The binder covered a largely helical face of the anti-sigma factor antagonist from a Planctomycetota bacterium, where nonpolar side chains lay among polar and charged ones, with loops at the edges. All structures and binding outcomes described here came from computation, not experiment.

Target sequence, possibly one domain of the protein: MAELFRTQPVEGSHERYELSLSGRIYADSAPALKEHLIGLADKGLKQLLVDGSELEQIDSSGLNVFVHLLKKIRPEGGKIVFYGLNDNIRRVFSITKLETVMGVEADRAAAAGSLGS

Starting design, a 92-residue minibinder: SDDDDDDDEIRKRIDDLIDARKIVDEMNPDEELPDMIKILKKLKDVVDEAKKQGKSKEEIKEEIRKRMKKVKDDGSKDYVDVFIDLIFGEFQ

Each mutant was compared with the parent sequence, the best design up to that point. Substitutions always refer to the binder.

The first mutant combined R21Q and V24W in helix 1. R21 had grazed the target's T96 and K97, while V24 rested on its V67 and V101. Predicted binding was reduced. W24 hydrogen-bonded to the target's T100 and K97 backbone but left V67, suggesting that the indole fitted this nonpolar patch poorly.

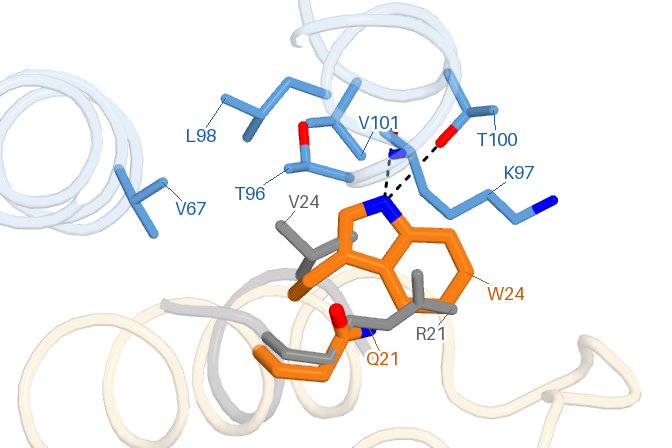
V24W and R21Q near the target's V67, K97, T100 and V101, with old side chains gray, new ones orange and target residues blue. In every panel, a dashed line is a polar contact in that particular model; a bond that most other predictions lack is treated as absent in the text.

D19A, I23V and L86E came next. D19 had hydrogen-bonded to the target's N64 and H68, I23 had touched V67, H68 and K71, and L86, in helix 4, had lain against D59, L63 and V92. The mutant was predicted to bind worse. A19 lost the hydrogen bonds and V23 lost H68. E86 gave up L63 and V92 and put a carboxylate beside the target's D59, probably an unfavorable pairing.

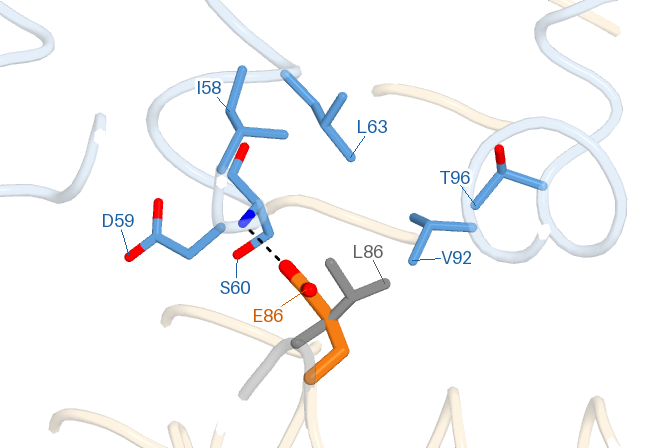
L86E near the target's D59, S60, L63 and V92.

D16I, M27L, G89E and F91Y were made together. On the target, D16 had engaged S60, S61 and N64; M27 had touched L70, K71, R74 and V101; G89's backbone had bonded to Y26; and F91 had met Q57 and V92. The predicted effect was negative. The binder shifted and all four positions lost contacts, including hydrogen bonds that isoleucine's side chain could not supply.

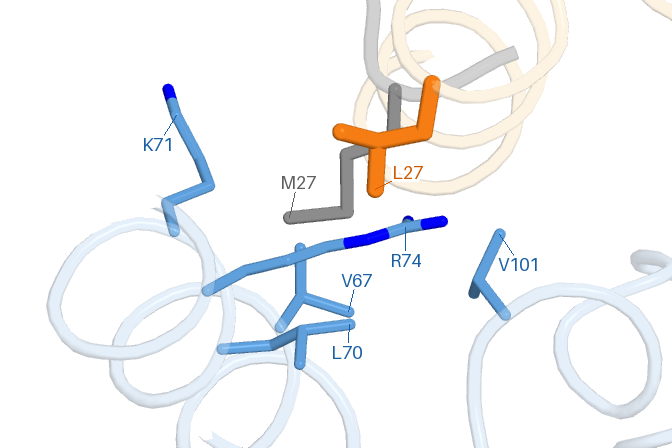
M27L near the target's L70, K71, R74 and V101.

M27L was then paired with D78K, again replacing the methionine beside the target's L70, K71, R74 and V101, along with an aspartate that had no stable contact. This pair was predicted to strengthen binding and became the parent sequence. L27 kept only L70 and R74, and K78 stayed off the target, so contacts did not explain the gain.

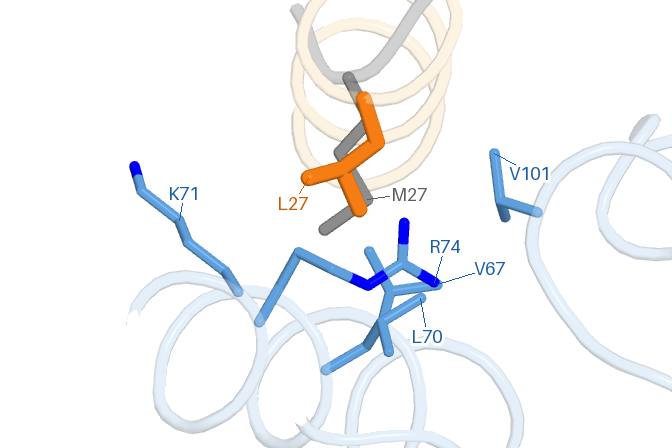
M27L with the target's V67, L70, K71, R74 and V101.

D16Y, L17H, A20F and L86R replaced residues that had touched, respectively, the target's S60, S61 and N64; S60; V67; and D59 and V92. Predicted binding was greatly reduced. F20 reached a nonpolar cluster including the target's L63 and L98, but Y16 lost the bond to S61, and H17 and R86 made only glancing contact. Those losses may have outweighed the extra burial.

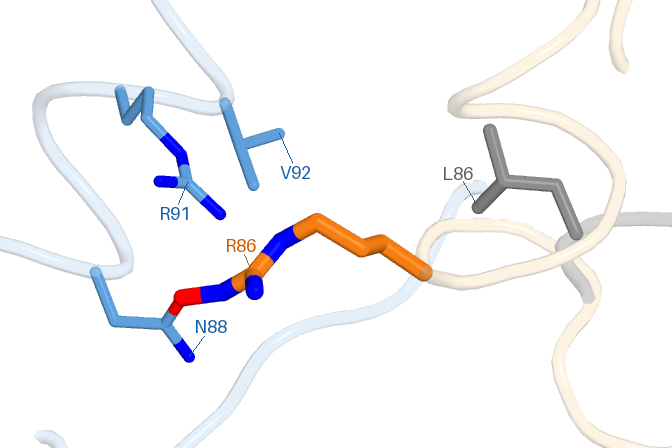
L86R near the target's N88, R91 and V92, with the old binder overlaid on the new pose.

Before L17F, V24L and L27M, L17 had touched the target's S60, V24 its K97 and V101, and L27 its L70 and R74. Predicted binding was essentially unchanged, and the parent sequence stayed. F17 added T96, L24 added V67 and L98, and M27 regained K71. Contacts lost by the binder's D16 and F91 may have offset these.

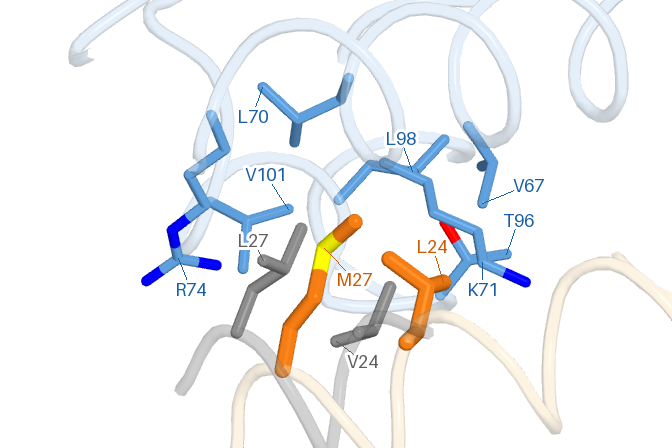
L27M and V24L near the target's V67, L70, K71, L98 and V101.

Another mutant carried D19Q, L27F and F91L. D19 had bonded to the target's H68, L27 had met L70 and R74, and F91 had lain against Y26, Q57 and D59. It was predicted to bind worse. F27 touched more of the target, but the binder shifted, with Q19 moving to S60 and L91 to N88. Losing the earlier polar and aromatic contacts was a plausible cause.

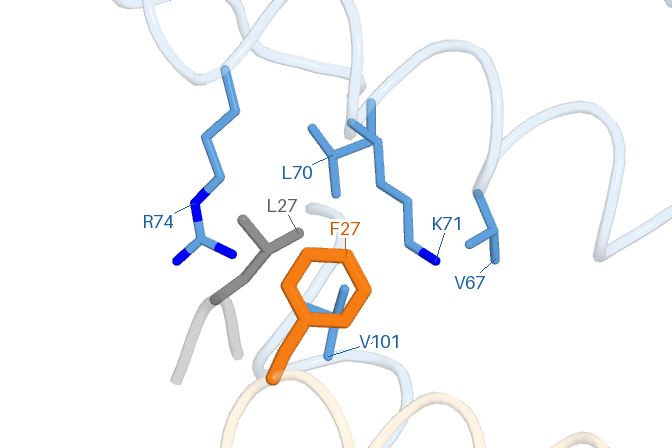
L27F near the target's V67, L70, K71, R74 and V101.

Y79W and L86T both lay in helix 4, where Y79 had touched the target's I95, and L86 its D59 and V92. They were predicted to weaken binding sharply. W79 spread over S94, I95 and K97, while T86 met only I95. Short, polar threonine probably could not fill leucine's place.

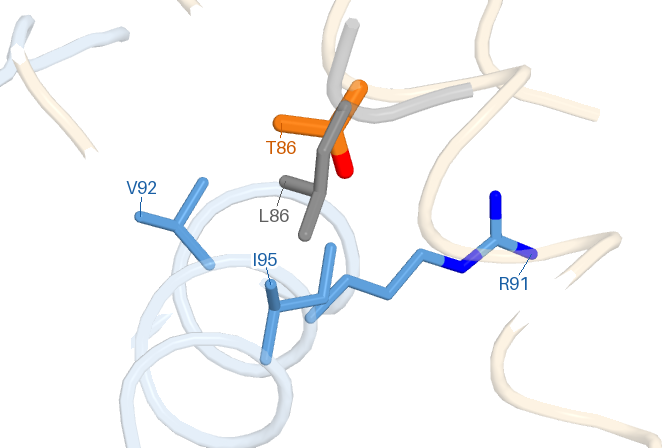
L86T near the target's R91, V92 and I95, with the old binder overlaid on the new pose.

I23P, L27M and L86W altered the residues facing the target's V67, H68 and K71, its L70 and R74, and its D59 and V92. The predicted effect was strongly negative, and the binder could not be placed reliably. Proline lacks the amide hydrogen that a helix needs and may have distorted helix 1; tryptophan may also have been too bulky.

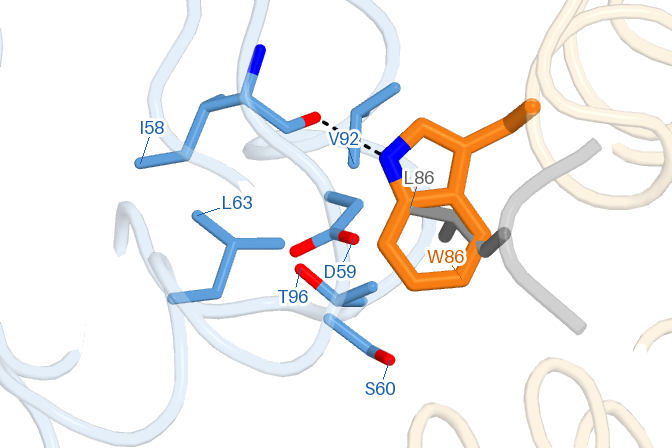
L86W near the target's D59, S60, L63 and V92.

E9W and A20P changed a glutamate with no lasting contact and an alanine against the target's V67. This mutant was predicted to bind far worse. Its placement was too uncertain to read contacts from, though a proline within the binding helix was again a likely culprit.

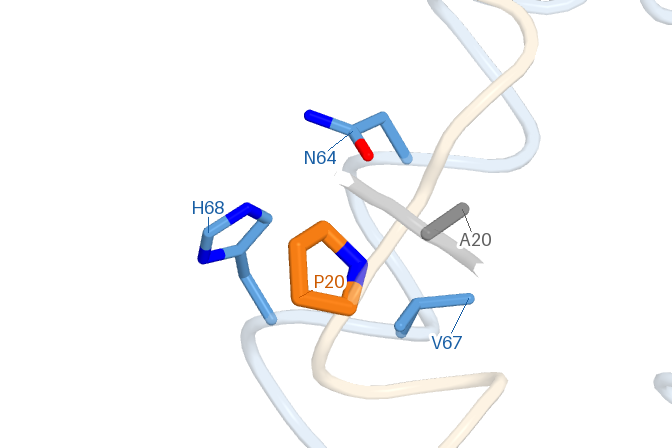
A20P near the target's N64, V67 and H68, with the mutant overlaid on the earlier design's pose.

I64V and K72R in helix 3 were combined with G89P in the loop after helix 4. None of the old residues had held a contact in the parent sequence. Predicted binding was improved, and all three substitutions were kept. P89 sat against the target's Y26 and D59, and the binder's R13 recovered its salt bridge to D59. Proline may have stiffened the loop while offering its ring to the tyrosine, although it was not tested alone.

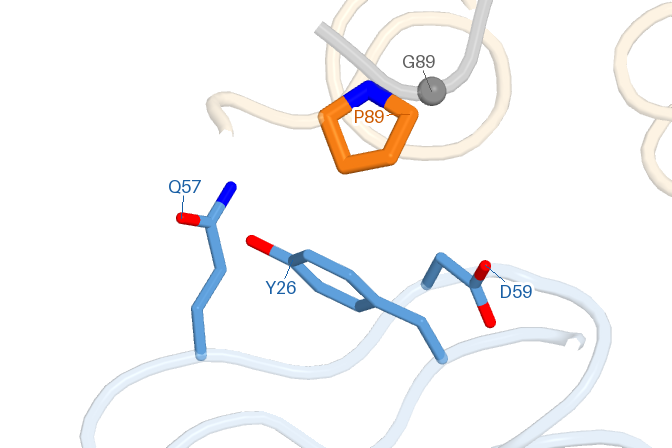
G89P near the target's Y26, Q57 and D59.

K12R, I14F, D19S and F83G followed. K12 had touched the target's A27, I14 and F83 had brushed S60 and T96, and D19 had bonded to N64 and H68. Predicted binding fell steeply. S19 held only H68, and the binder's V24 lost the target's V67 and V101. Replacing a helical phenylalanine with glycine may also have loosened the binder's fold.

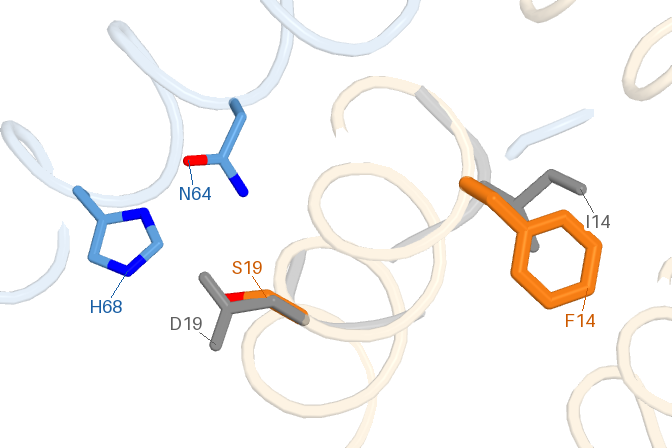
D19S and I14F, with the target's N64 and H68.

V24L was next joined by P34K, M36Q and D45K in helix 2. V24 had rested on the target's V67 and V101, M36 had skimmed I95, T96 and K97, and the other two had no stable contacts. The mutant was predicted to bind better and became the parent sequence. L24 met L98 and V101, while the binder's D30 and E32 closed on the target's K97, D30 through a salt bridge. Since V24L had also appeared in a neutral mutant, the helix 2 changes may have mattered, perhaps by repositioning these acids.

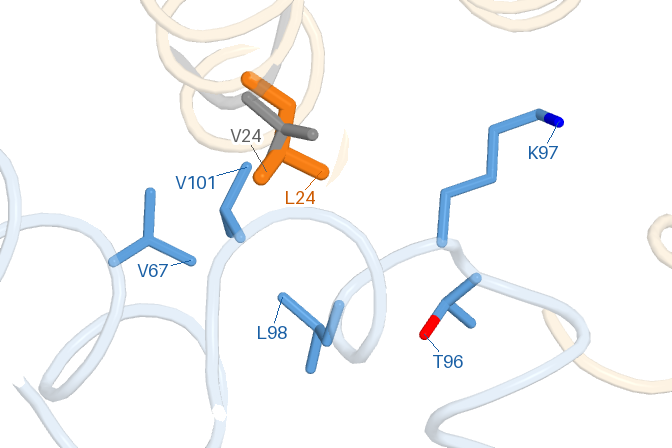
V24L near the target's V67, K97, L98 and V101.

D16T, L24V, D30K and L86Y replaced residues engaging the target's S61 and N64; L98 and V101; K97; and D59, S60, L63 and V92. The predicted effect was large and negative. The binder shifted, its R13 lost the target's D59, and T16 left S61 and N64. K30 no longer contacted K97, as expected of like charges, and Y86 was displaced toward N88.

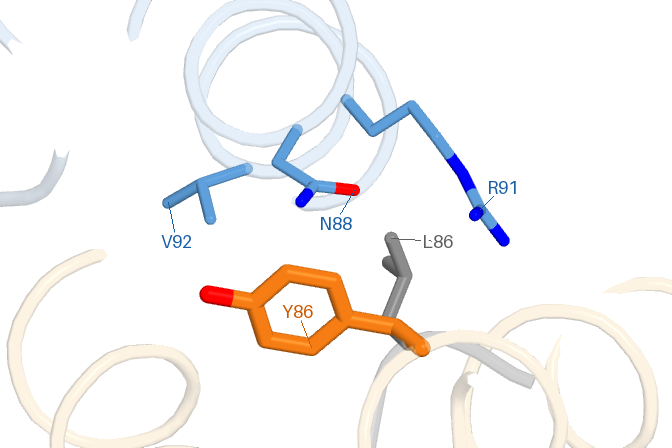
L86Y near the target's N88, R91 and V92, with the old binder overlaid on the new pose.

R11Q and E62D changed residues in helices 1 and 3 that had no steady hold on the target. Predicted binding stayed about level, and neither was kept. The new side chains also remained clear of the interface.

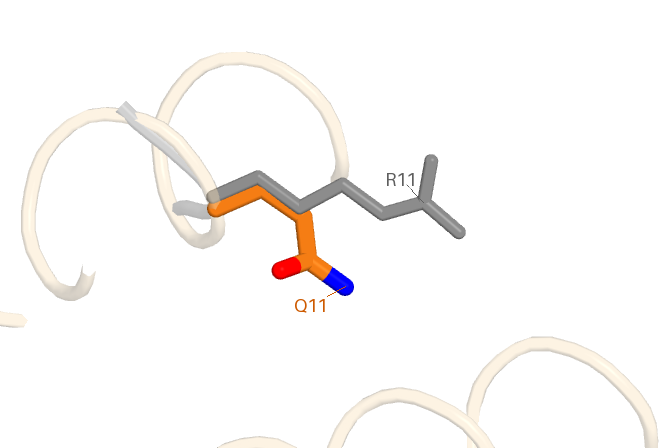
R11Q, with no target residue close enough to be drawn.

E31P, at the start of helix 2, came with the loop substitutions G75I and S76E, all at positions without stable target contacts. They were predicted to weaken binding. The new residues made no contacts either, but the binder's D30 slipped from the target's K97 and its L24 from L98, suggesting an indirect effect through backbone shape.

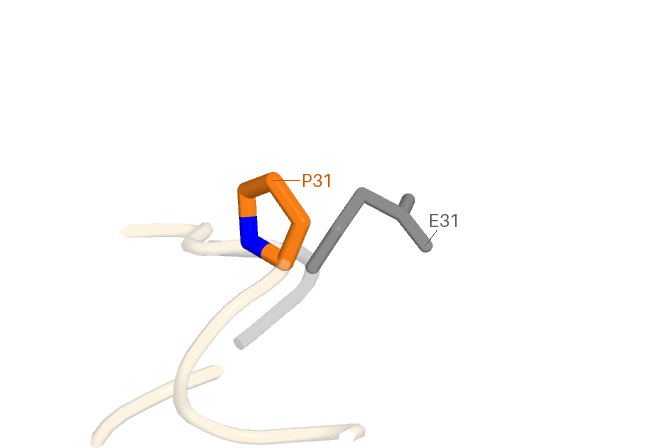
E31P, with no target residue nearby to draw.

In the mutant with E9D, L17M and V82F, E9 had grazed the target's A27 and D28, L17 had touched S60, and V82 had nestled against V92 and I95. Predicted binding was much reduced. M17 kept S60, but F82 traded V92 for R91, and the binder's F83 lost T96. The ring was probably too large for the site.

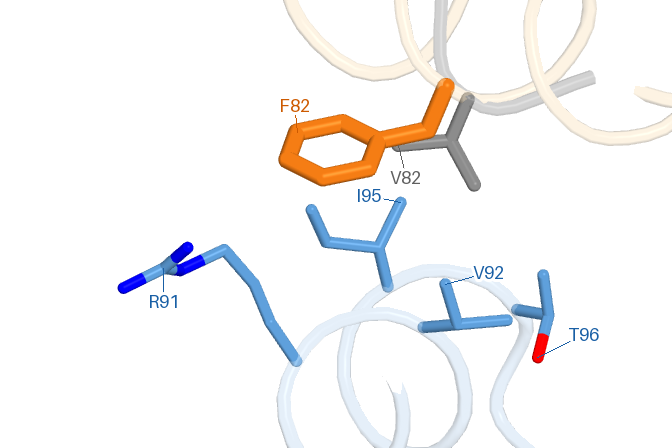
V82F near the target's R91, V92, I95 and T96.

K61R and D73N, both in helix 3, replaced residues lying off the interface. The predicted effect was neutral, so the parent sequence stood. Neither new side chain engaged the target, consistent with tolerance of conservative changes there.

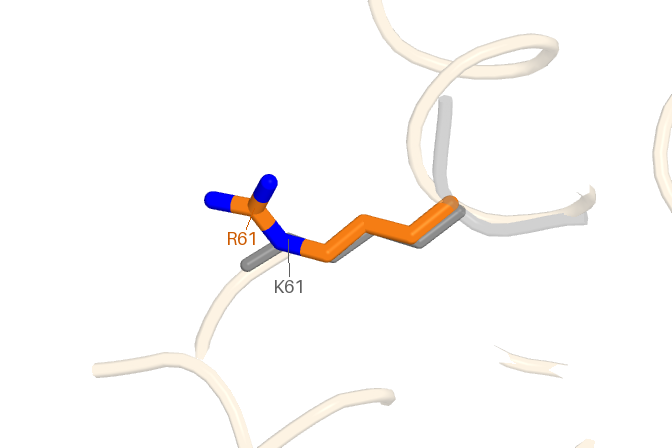
K61R, with no target residue within drawing range.

E9D was also paired with V82G, changing the light contact with the target's A27 and D28 and the valine against its V92 and I95. This mutant was predicted to bind worse. D9 still brushed A27, while G82 lost V92 and hardly reached I95. Together with the phenylalanine result, this suggested that valine's size suited the site, though E9D accompanied both.

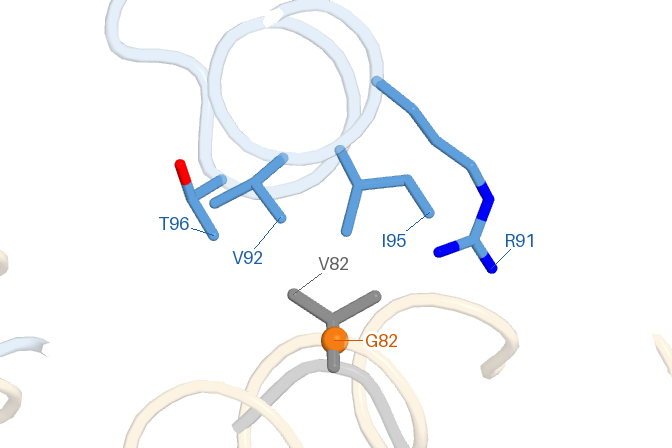
V82G near the target's R91, V92, I95 and T96.

The best design carried V24L, M27L, P34K, M36Q, D45K, I64V, K72R, D78K and G89P. It was predicted to bind far better than the starting design, with a confidently modelled interface.

Final sequence: SDDDDDDDEIRKRIDDLIDARKILDELNPDEELKDQIKILKKLKKVVDEAKKQGKSKEEIKEEVRKRMKKVRDDGSKKYVDVFIDLIFPEFQ

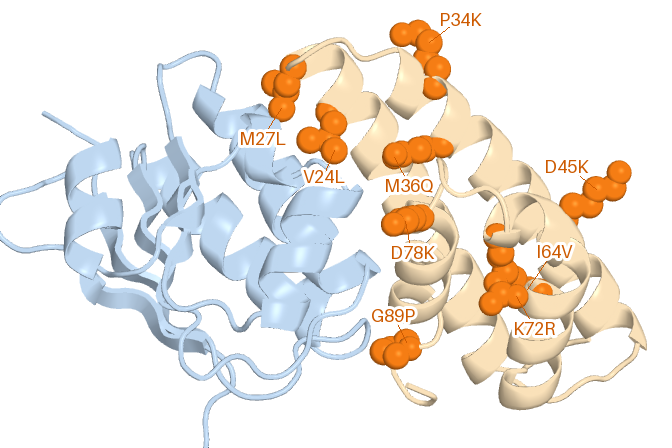
The final complex, with the target pale blue, the binder pale orange and side chains that differ from the start as orange spheres.

The predictions favored a binder whose helices 1 and 4 covered the target's nonpolar patch with modest aliphatic side chains: A20 and I23 on V67, L24 on L98 and V101, L27 on L70, V82 on V92 and I95, and L86 on L63 and V92. Around these, they favored the binder's R13 opposite the target's D59, D16 and D19 hydrogen-bonding to its S61, N64 and H68, an acid at position 30 facing its K97, and P89 against its Y26.

They disfavored proline within helix 1, glycine within helix 4, much larger or smaller residues at position 82, and every replacement tried for D16, D19 or L86. Because substitutions were always tested in groups, these preferences remained inferences, and added contacts alone did not reliably improve predicted binding.